Student: What surface of the target does this binder cover?

Tutor: The target is a cupin domain-containing protein from Longimicrobium sp., and the binder, a nanobody, covers a patch of strands and the loops beside them. Every structure and outcome here is a computational prediction, and none comes from an assay.

Student: Here are the sequences, each numbered sequentially, without an antibody numbering scheme.

Target: MKRLSADPPAARAERPSTAVLHDEANVRVIAFHLLPGQQVPPHHSAGTVLVHVVSGTGTLRGDGAEETLGPGESAVYAPGETHSIQCGEGGPLHFLAIISPRPG

Starting binder: QVQLVESGGGLVQAGGSLRLSCAASRRTDGTDMMAWFRQAPGKEREFVAKILWGNSDTTYGDSVKGRFTISRDKGKNTVYLQMDSLKPEDTAVYYCAAIVLILSPSQLVDYRYWGQGTQVTVSS

The two are predicted to dock like this:
């Protein structure tokens, strides 16, 4: 058993900040820290992507759907589903992306 | 652009130890992981060890687990591979790699920067 910290990576003004917290063949865990005005632009993964909001509010978009999520809330993207995550206006967004299997 | 330089390779007797170093020529800002790979003559490149830059978490290949230790120098752009209890089967060119996750306009991809390699030879 390995313990993971949910502490956000230091914020970056020019683009979303990331830190890889765990990386194995079956799963990658990435912490994201977004500031208002930032997004993870539309992209896809070959695997399943679980997004879990740790703090702040985010607008998550998938195929034909849009959801606003806050702390403790999650969404799951299917393999190949295009997704984007927009930071809300009220402050920083910290979320985890859990990707299975690991990309690459 | 990151350039990686390995050092510390050489000839050692079985049961001995070596310490490899990999220095990055630039800051590793944006580097997500650093790793060691090795390639013996006639074989495919094999994963040896990996360290996550953000939290220093480590992963090892099965053939080296318990004998090799990857570490990083706080305050330097350098990673190390401590190789103990060396066997003739560990003979290979050892490569350092820096791995950066790049979000392209349509996909998140791993981009890898490779060093030139350092030879390790373990004699019986």
């Amino acid at each position: 058993m390995k313990r993971l910290s949910a502490d956000p990576p230091a914020a970056r003004a020019e683009r979303p900040s990331t830190a890889v917290l765990h990386d194995e063949a079956n799963v990658r865990v990435i912490a994201f820290h977004l500031l208002p005005g930032q997004q993870v632009p539309p992209h896809h993964s070959a695997g399943t992507v679980l997004v879990h909001v740790v703090s702040g509010t985010g607008t998550l978009r998938g195929d034909g759907a849009e959801e606003t999520l806050g702390p403790g809330e999650s969404a799951v993207y299917a393999p190949g589903e295009t997704h984007s995550i927009q930071c809300g206006e009220g402050g920083p967004l910290h979320f985890l992306a859990i990707i299975s299997p690991r990309p690459g | 652009q990151v350039q990686l330089v390995e050092s510390g390779g050489g000839l050692v007797q079985a049961g001995g130890s070596l310490r490899l170093s990999c220095a990055a020529s630039r800051r590793t800002d944006g580097t997500d992981m650093m790793a060691w790979f090795r390639q013996a003559p006639g074989k495919e490149r094999e994963f040896v060890a990996k360290i996550l830059w953000g939290n220093s978490d480590t992963t090892y290949g099965d053939s080296v687990k318990g004998r090799f230790t990857i570490s990083r120098d706080k305050g330097k752009n350098t990673v190390y591979l401590q190789m103990d209890s060396l066997k003739p089967e560990d003979t290979a060119v050892y490569y350092c790699a820096a791995i950066v996750l790049i979000l392209s306009p349509s996909q998140l991809v791993d981009y890898r920067y490779w060093g030139q390699g350092t030879q390790v030879t373990v004699s019986s």

The first round mutates the binder's CDR3 with Leu101Arg. What happens?

Tutor: Computed binding goes down sharply. Leu101 rests against target Val20, Arg28 and Ile30, whereas the mutant cannot be placed with confidence. A positive charge probably suits neither the two hydrophobic side chains nor the neighboring arginine.

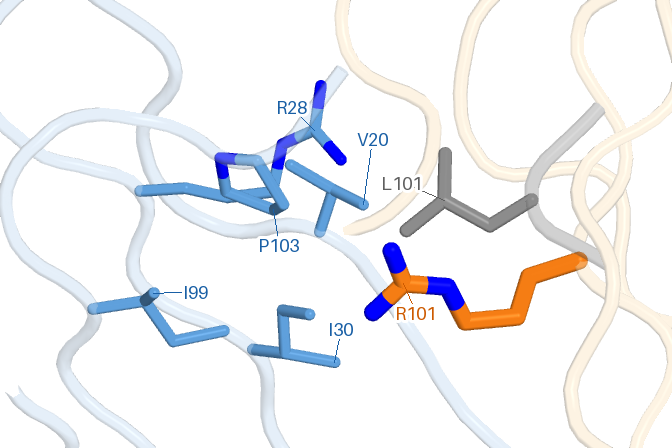
Leu101Arg near target Val20, Arg28 and Ile30, with the old side chain gray, the new one orange and target residues blue. Here and below, any dashes link polar atoms that lie close in one sampled model; only those that persist from model to model count as bonds in the text.

Student: What about Leu52Phe in CDR2 together with Leu103Phe in CDR3?

Tutor: The pair is computed to be strongly unfavorable. Leu52 lies against target Val20, Leu21 and His22, and Leu103 against target Val40, Pro41 and His43. With the phenylalanines, no reliable pose emerges. The rings may be too bulky, but neither can be blamed alone.

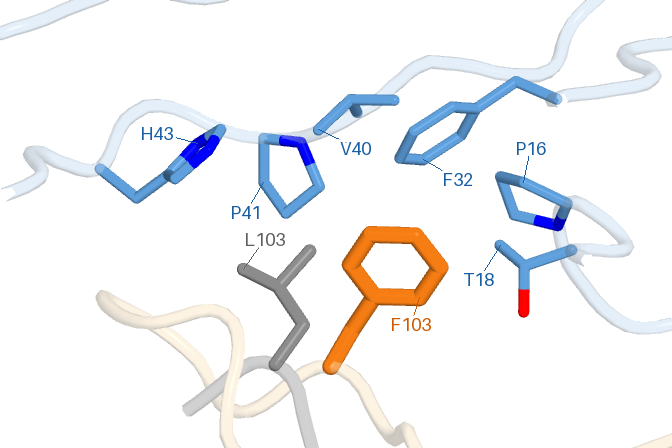
Leu103Phe near target Val40, Pro41 and His43.

Student: And Gly54Gln, in CDR2?

Tutor: Computed binding goes up, making this the baseline, the design that further mutations build on. Glycine has no lasting contact, while glutamine reaches target Ala19 and Leu21, apparently covering unused surface.

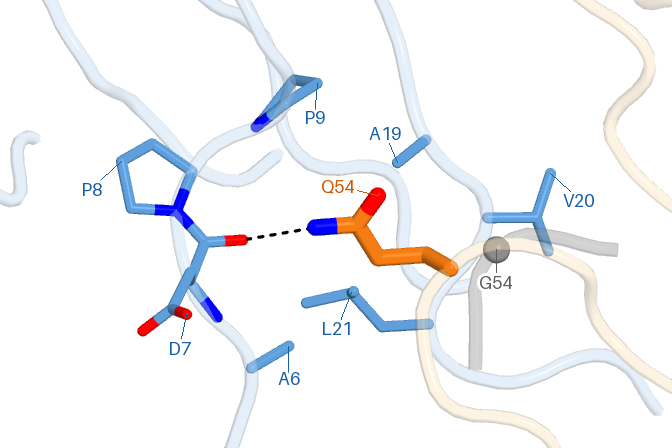
Gly54Gln near target Ala19 and Leu21.

Student: Next, Asp32Leu in CDR1 with Leu103Ile?

Tutor: Computed binding goes down, so we keep the baseline. Residue 32 still touches target Val20, but Ile103 meets target Pro16 and Pro41, and the whole pose shifts. Despite new contacts, including a salt bridge from binder Asp29 to target Arg12, binder Leu101 leaves target Val20 and Ile30. That lost packing may be the cost.

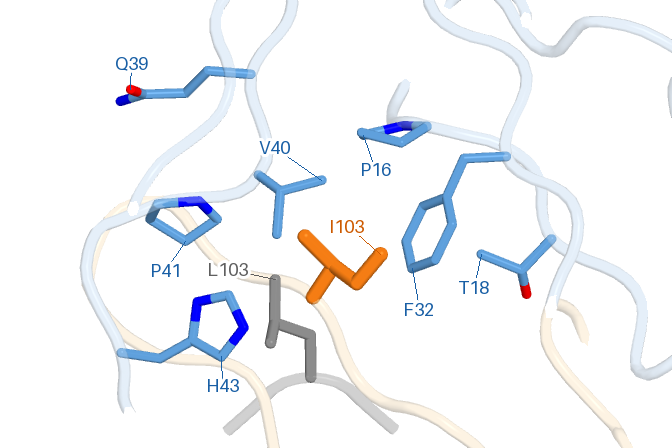
Leu103Ile near target Pro16, Pro41 and His43.

Student: How do Gly30Asp in CDR1 and Leu52Ala fare together?

Tutor: Computed binding holds about level, and neither is kept. Residue 30 merely grazes the target, at Arg12 before and Arg15 after. Ala52 gives up most of leucine's packing, but binder Met33 and Asn55 settle against target Val20 and Leu21, perhaps compensating.

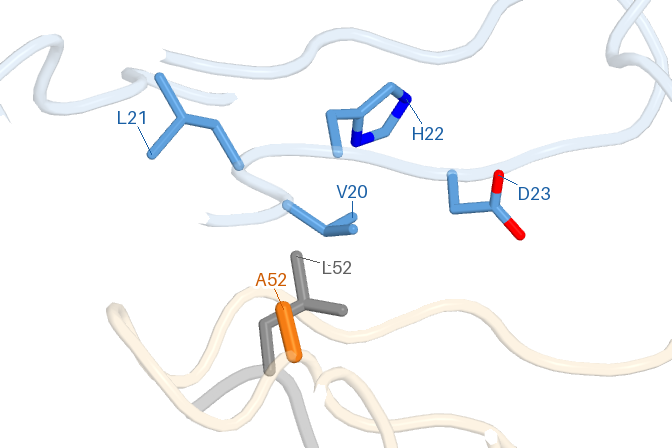
Leu52Ala near target Val20, Leu21 and His22.

Student: What does Leu52Asn do alone?

Tutor: It is computed to be very unfavorable. Leucine's fit against target Val20 through His22 gives way to an uncertain pose. Burying a polar amide against that largely hydrophobic stretch is plausibly worse than leaving room there.

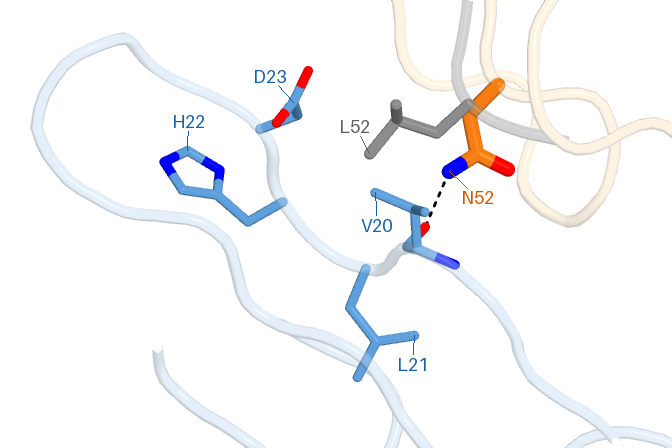
Leu52Asn near target Val20, Leu21 and His22.

Student: And Pro105Asp in CDR3?

Tutor: That is computed to be favorable and joins the baseline. Proline only brushes target Pro42, and aspartate has no steady partner. However, binder Gln107 now packs against target His44 and hydrogen-bonds to it. The benefit may be indirect, with the loop freer to adjust without proline.

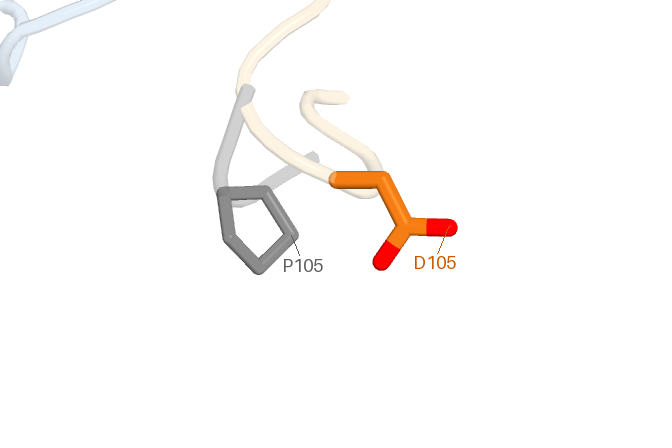
Pro105Asp, with no target residue close enough to draw.

Student: What follows from Gln54His?

Tutor: Computed binding is essentially unchanged, so Gln54 stays. Histidine keeps target Ala19 and trades Leu21 for Pro9, while binder Gln107 loses its hydrogen bond. Another sizable polar side chain seems to serve about as well.

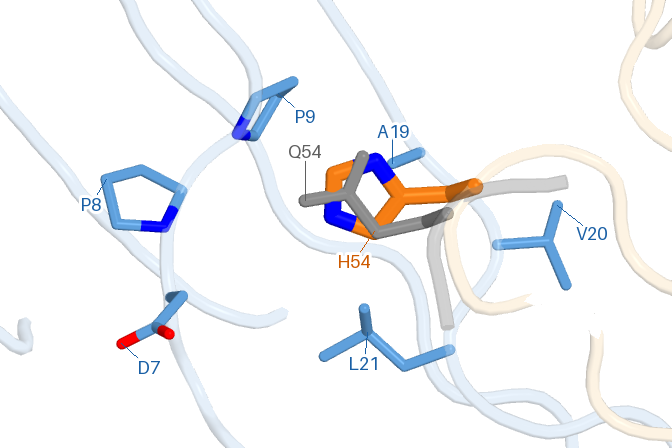
Gln54His near target Pro9, Ala19 and Leu21.

Student: How about Lys50Ile in CDR2?

Tutor: Computed binding goes down steeply. Lys50 packs against target Asp23, forms a salt bridge with it and hydrogen-bonds to its backbone. Isoleucine hardly reaches it. Those interactions evidently outweigh any repulsion between the lysine and nearby target Arg102.

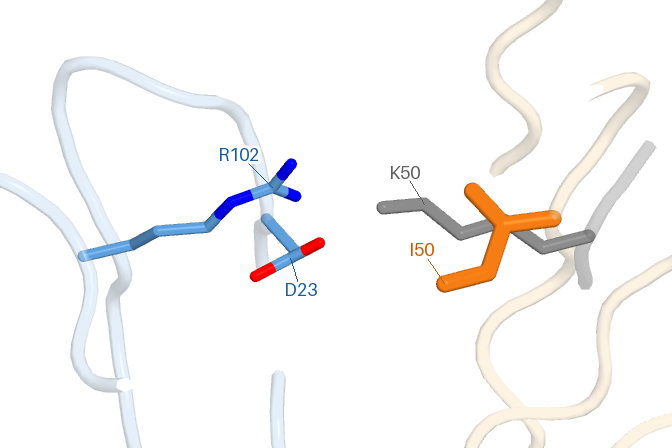
Lys50Ile near target Asp23 and Arg102.

Student: This round combines Asp32Asn with Leu103Ile. What is the result?

Tutor: Computed binding goes up, and both enter the baseline. Asn32 keeps target Val20 and adds hydrogen bonds to the side chain and backbone of target Thr18. Ile103 touches target Pro41 and His43, as leucine does. Binder Gln54 gains a hydrogen bond to the backbone of target Asp7, though Gln107 loses its bond to His44. Asparagine's amide can donate hydrogen bonds where aspartate cannot, a plausible explanation, but neither mutation is tested alone.

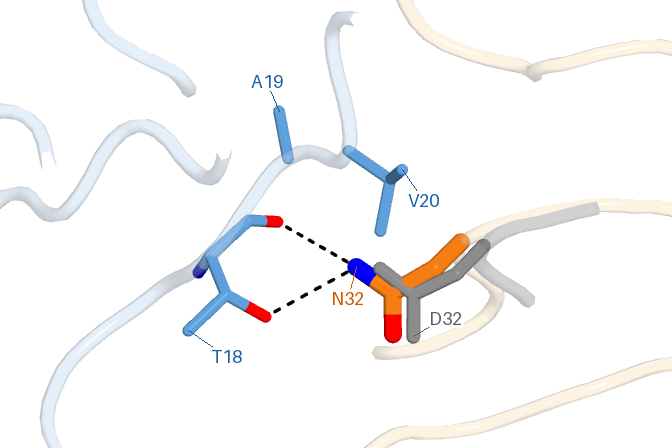
Asp32Asn near target Thr18, Ala19 and Val20.

Student: What about Gln107Arg in CDR3?

Tutor: Computed binding barely moves, and glutamine remains. Either side chain lies against target His44, so the added charge seems to offer little.

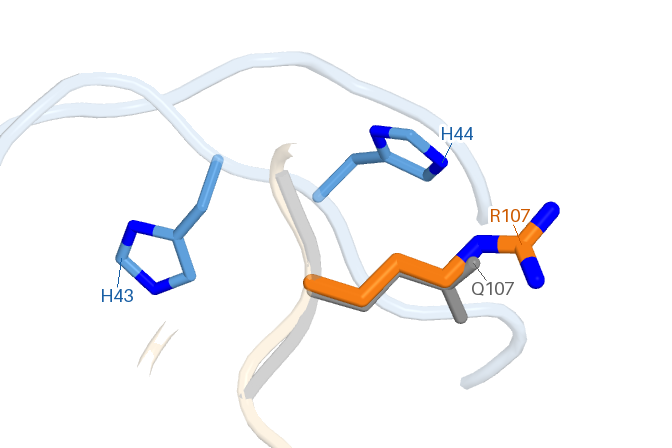
Gln107Arg near target His43 and His44.

Student: And Lys50Ile paired with Ser106Asp in CDR3?

Tutor: Together they are computed to be heavily unfavorable. In the baseline, Lys50 holds target Asp23 and the backbone of Ser106 hydrogen-bonds to target His44; the mutant has no dependable pose. Lys50Ile is already very costly alone, so this says little about Asp106.

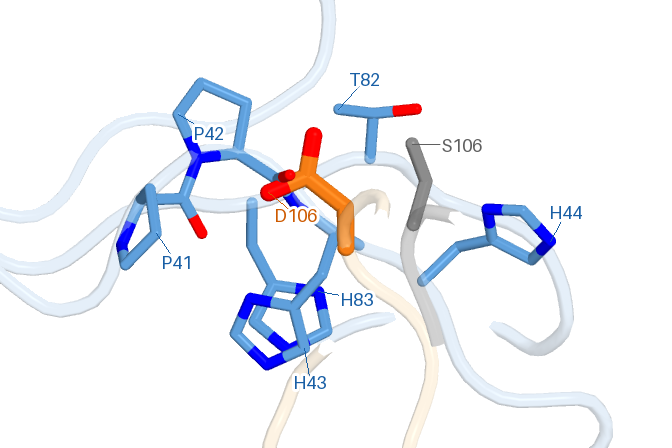
Ser106Asp, laid onto the earlier design's pose, near target His43 and His44.

Student: Does Ile102Asp in CDR3 change anything?

Tutor: Computed binding stays much the same, and the mutation is dropped. Neither side chain keeps in contact with the target, which probably explains why such different chemistry is tolerated.

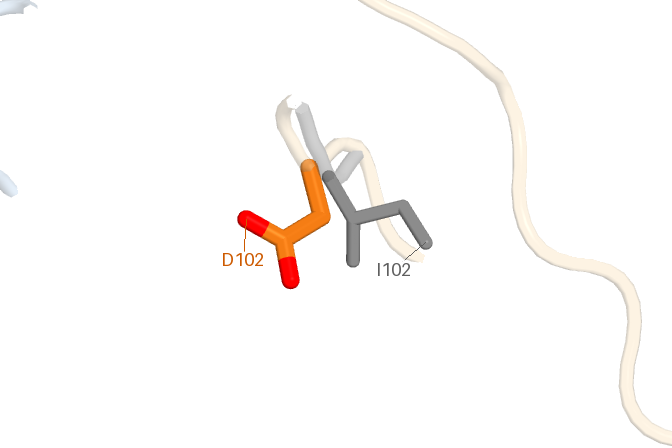
Ile102Asp, with no target residue within drawing range.

Student: What about Asp105Glu?

Tutor: It is computed to be roughly neutral, so Asp105 stays. Both acids only skim target His44, and the extra length finds no new partner.

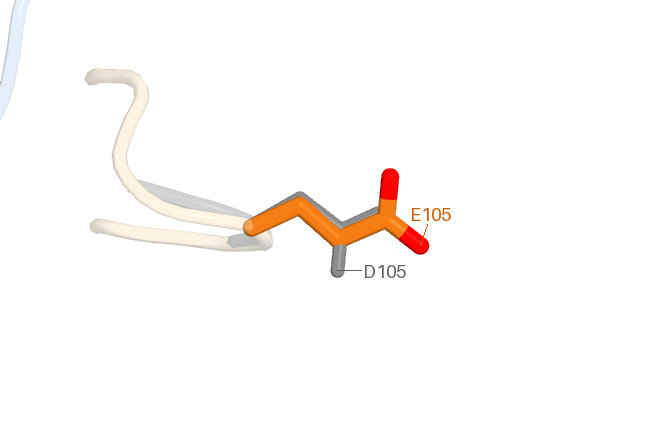
Asp105Glu, with no target residue near enough to show.

Student: And Gln54Leu?

Tutor: Computed binding goes down. Leucine retains target Ala19 but loses Leu21 and the hydrogen bond to the Asp7 backbone, which a hydrocarbon side chain cannot make. The site appears to reward polarity as well as reach.

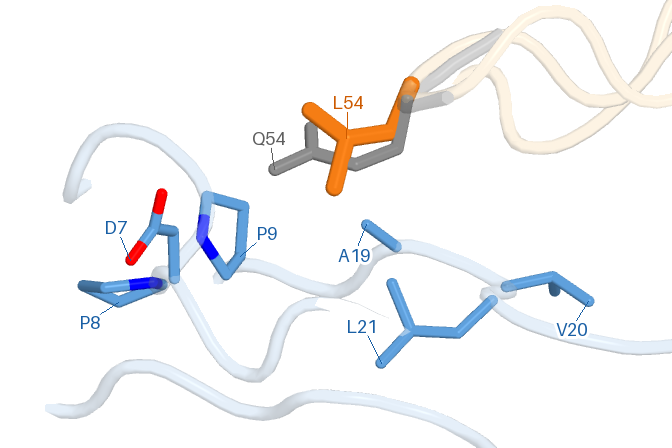
Gln54Leu near target Asp7, Ala19 and Leu21.

Student: What happens with Asn32Asp plus Gln54Val?

Tutor: The combination is computed to be unfavorable. Asp32 still bonds to the side chain of target Thr18, but no longer to its backbone. Val54, like leucine, keeps only target Ala19. Both lose a hydrogen bond to the target's backbone, and their shares cannot be separated.

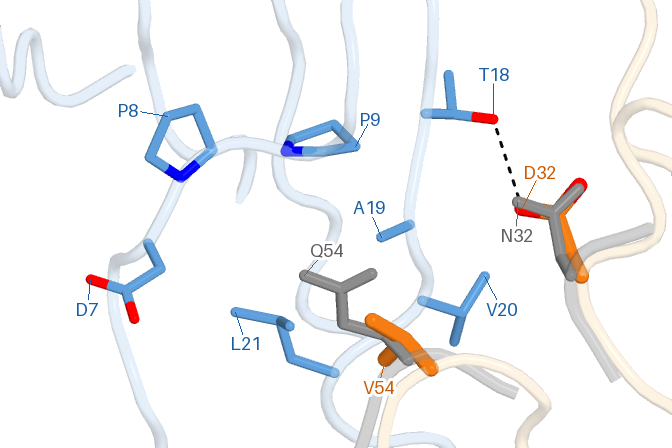
Gln54Val and Asn32Asp near target Asp7, Thr18, Ala19 and Leu21.

Student: How does Leu52Ser do?

Tutor: Computed binding goes down. Serine hydrogen-bonds to the backbone of target Val20 but forfeits leucine's packing, and binder Lys50 loses its bond to the Asp23 backbone. Binder Met33 and Asn55 close in as they do with alanine, apparently without making up the difference.

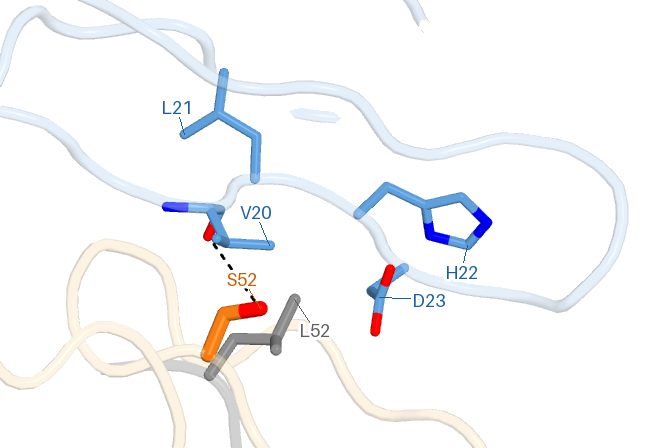
Leu52Ser near target Val20, Leu21 and His22.

Student: And Leu52Thr with Ser106Gly?

Tutor: This pair is computed to be unfavorable. Threonine touches target Val20 and Leu21 but misses His22, and binder Lys50 again loses its backbone bond. Gly106 preserves the hydrogen bonds to target His44, which need no side chain. That points toward position 52, without isolating it.

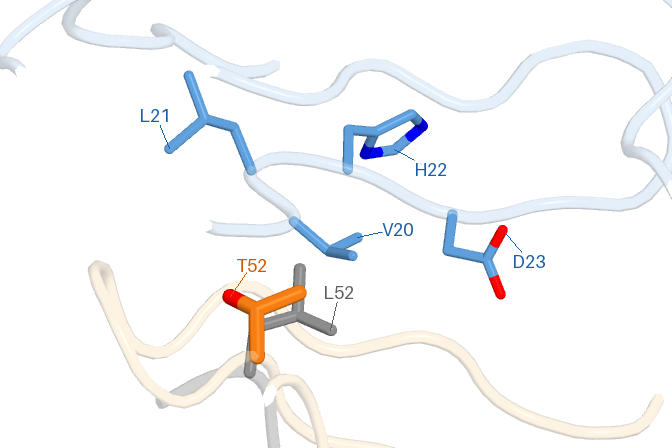
Leu52Thr near target Val20, Leu21 and His22.

Student: Which design is best overall?

Tutor: The one carrying Asp32Asn, Gly54Gln, Leu103Ile and Pro105Asp. Its computed binding is far above the start's, and its interface is predicted with confidence.

Final binder: QVQLVESGGGLVQAGGSLRLSCAASRRTDGTNMMAWFRQAPGKEREFVAKILWQNSDTTYGDSVKGRFTISRDKGKNTVYLQMDSLKPEDTAVYYCAAIVLIISDSQLVDYRYWGQGTQVTVSS

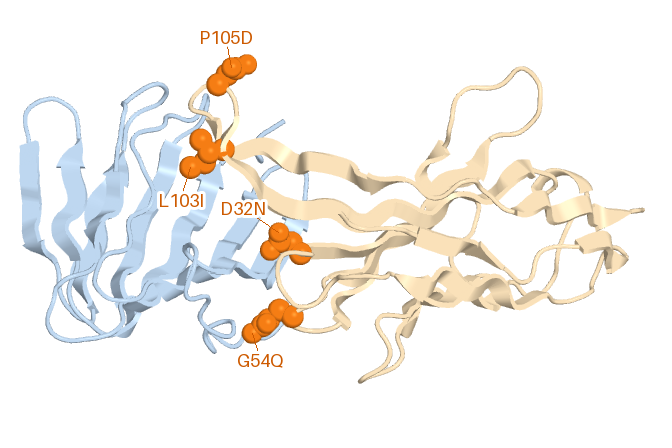
The whole final complex, with the target pale blue, the binder pale orange and side chains that differ from the start as orange spheres.

Student: So what does this target want from a binder?

Tutor: The predictions favor hydrophobic packing around target Val20, ringed by polar contacts. On the binder, that means leucine at 52 and 101, and lysine at 50 to pair with target Asp23. They favor a sizable polar residue at 54, glutamine or histidine, and asparagine at 32 facing target Thr18, accompanied by isoleucine at 103 against target Pro41 and His43.

The backbone of binder residue 106 holds target His44, and an acid does better than proline at 105. Binder Asp57 and Asp110 form salt bridges with target Lys2 and Arg28, though neither is tested by mutation. Binder positions 102 and 107 accept the changes tried.

The predictions argue against arginine at 101, removing the lysine at 50, polar replacements at 52, leucine or valine at 54, and phenylalanines at 52 and 103 together.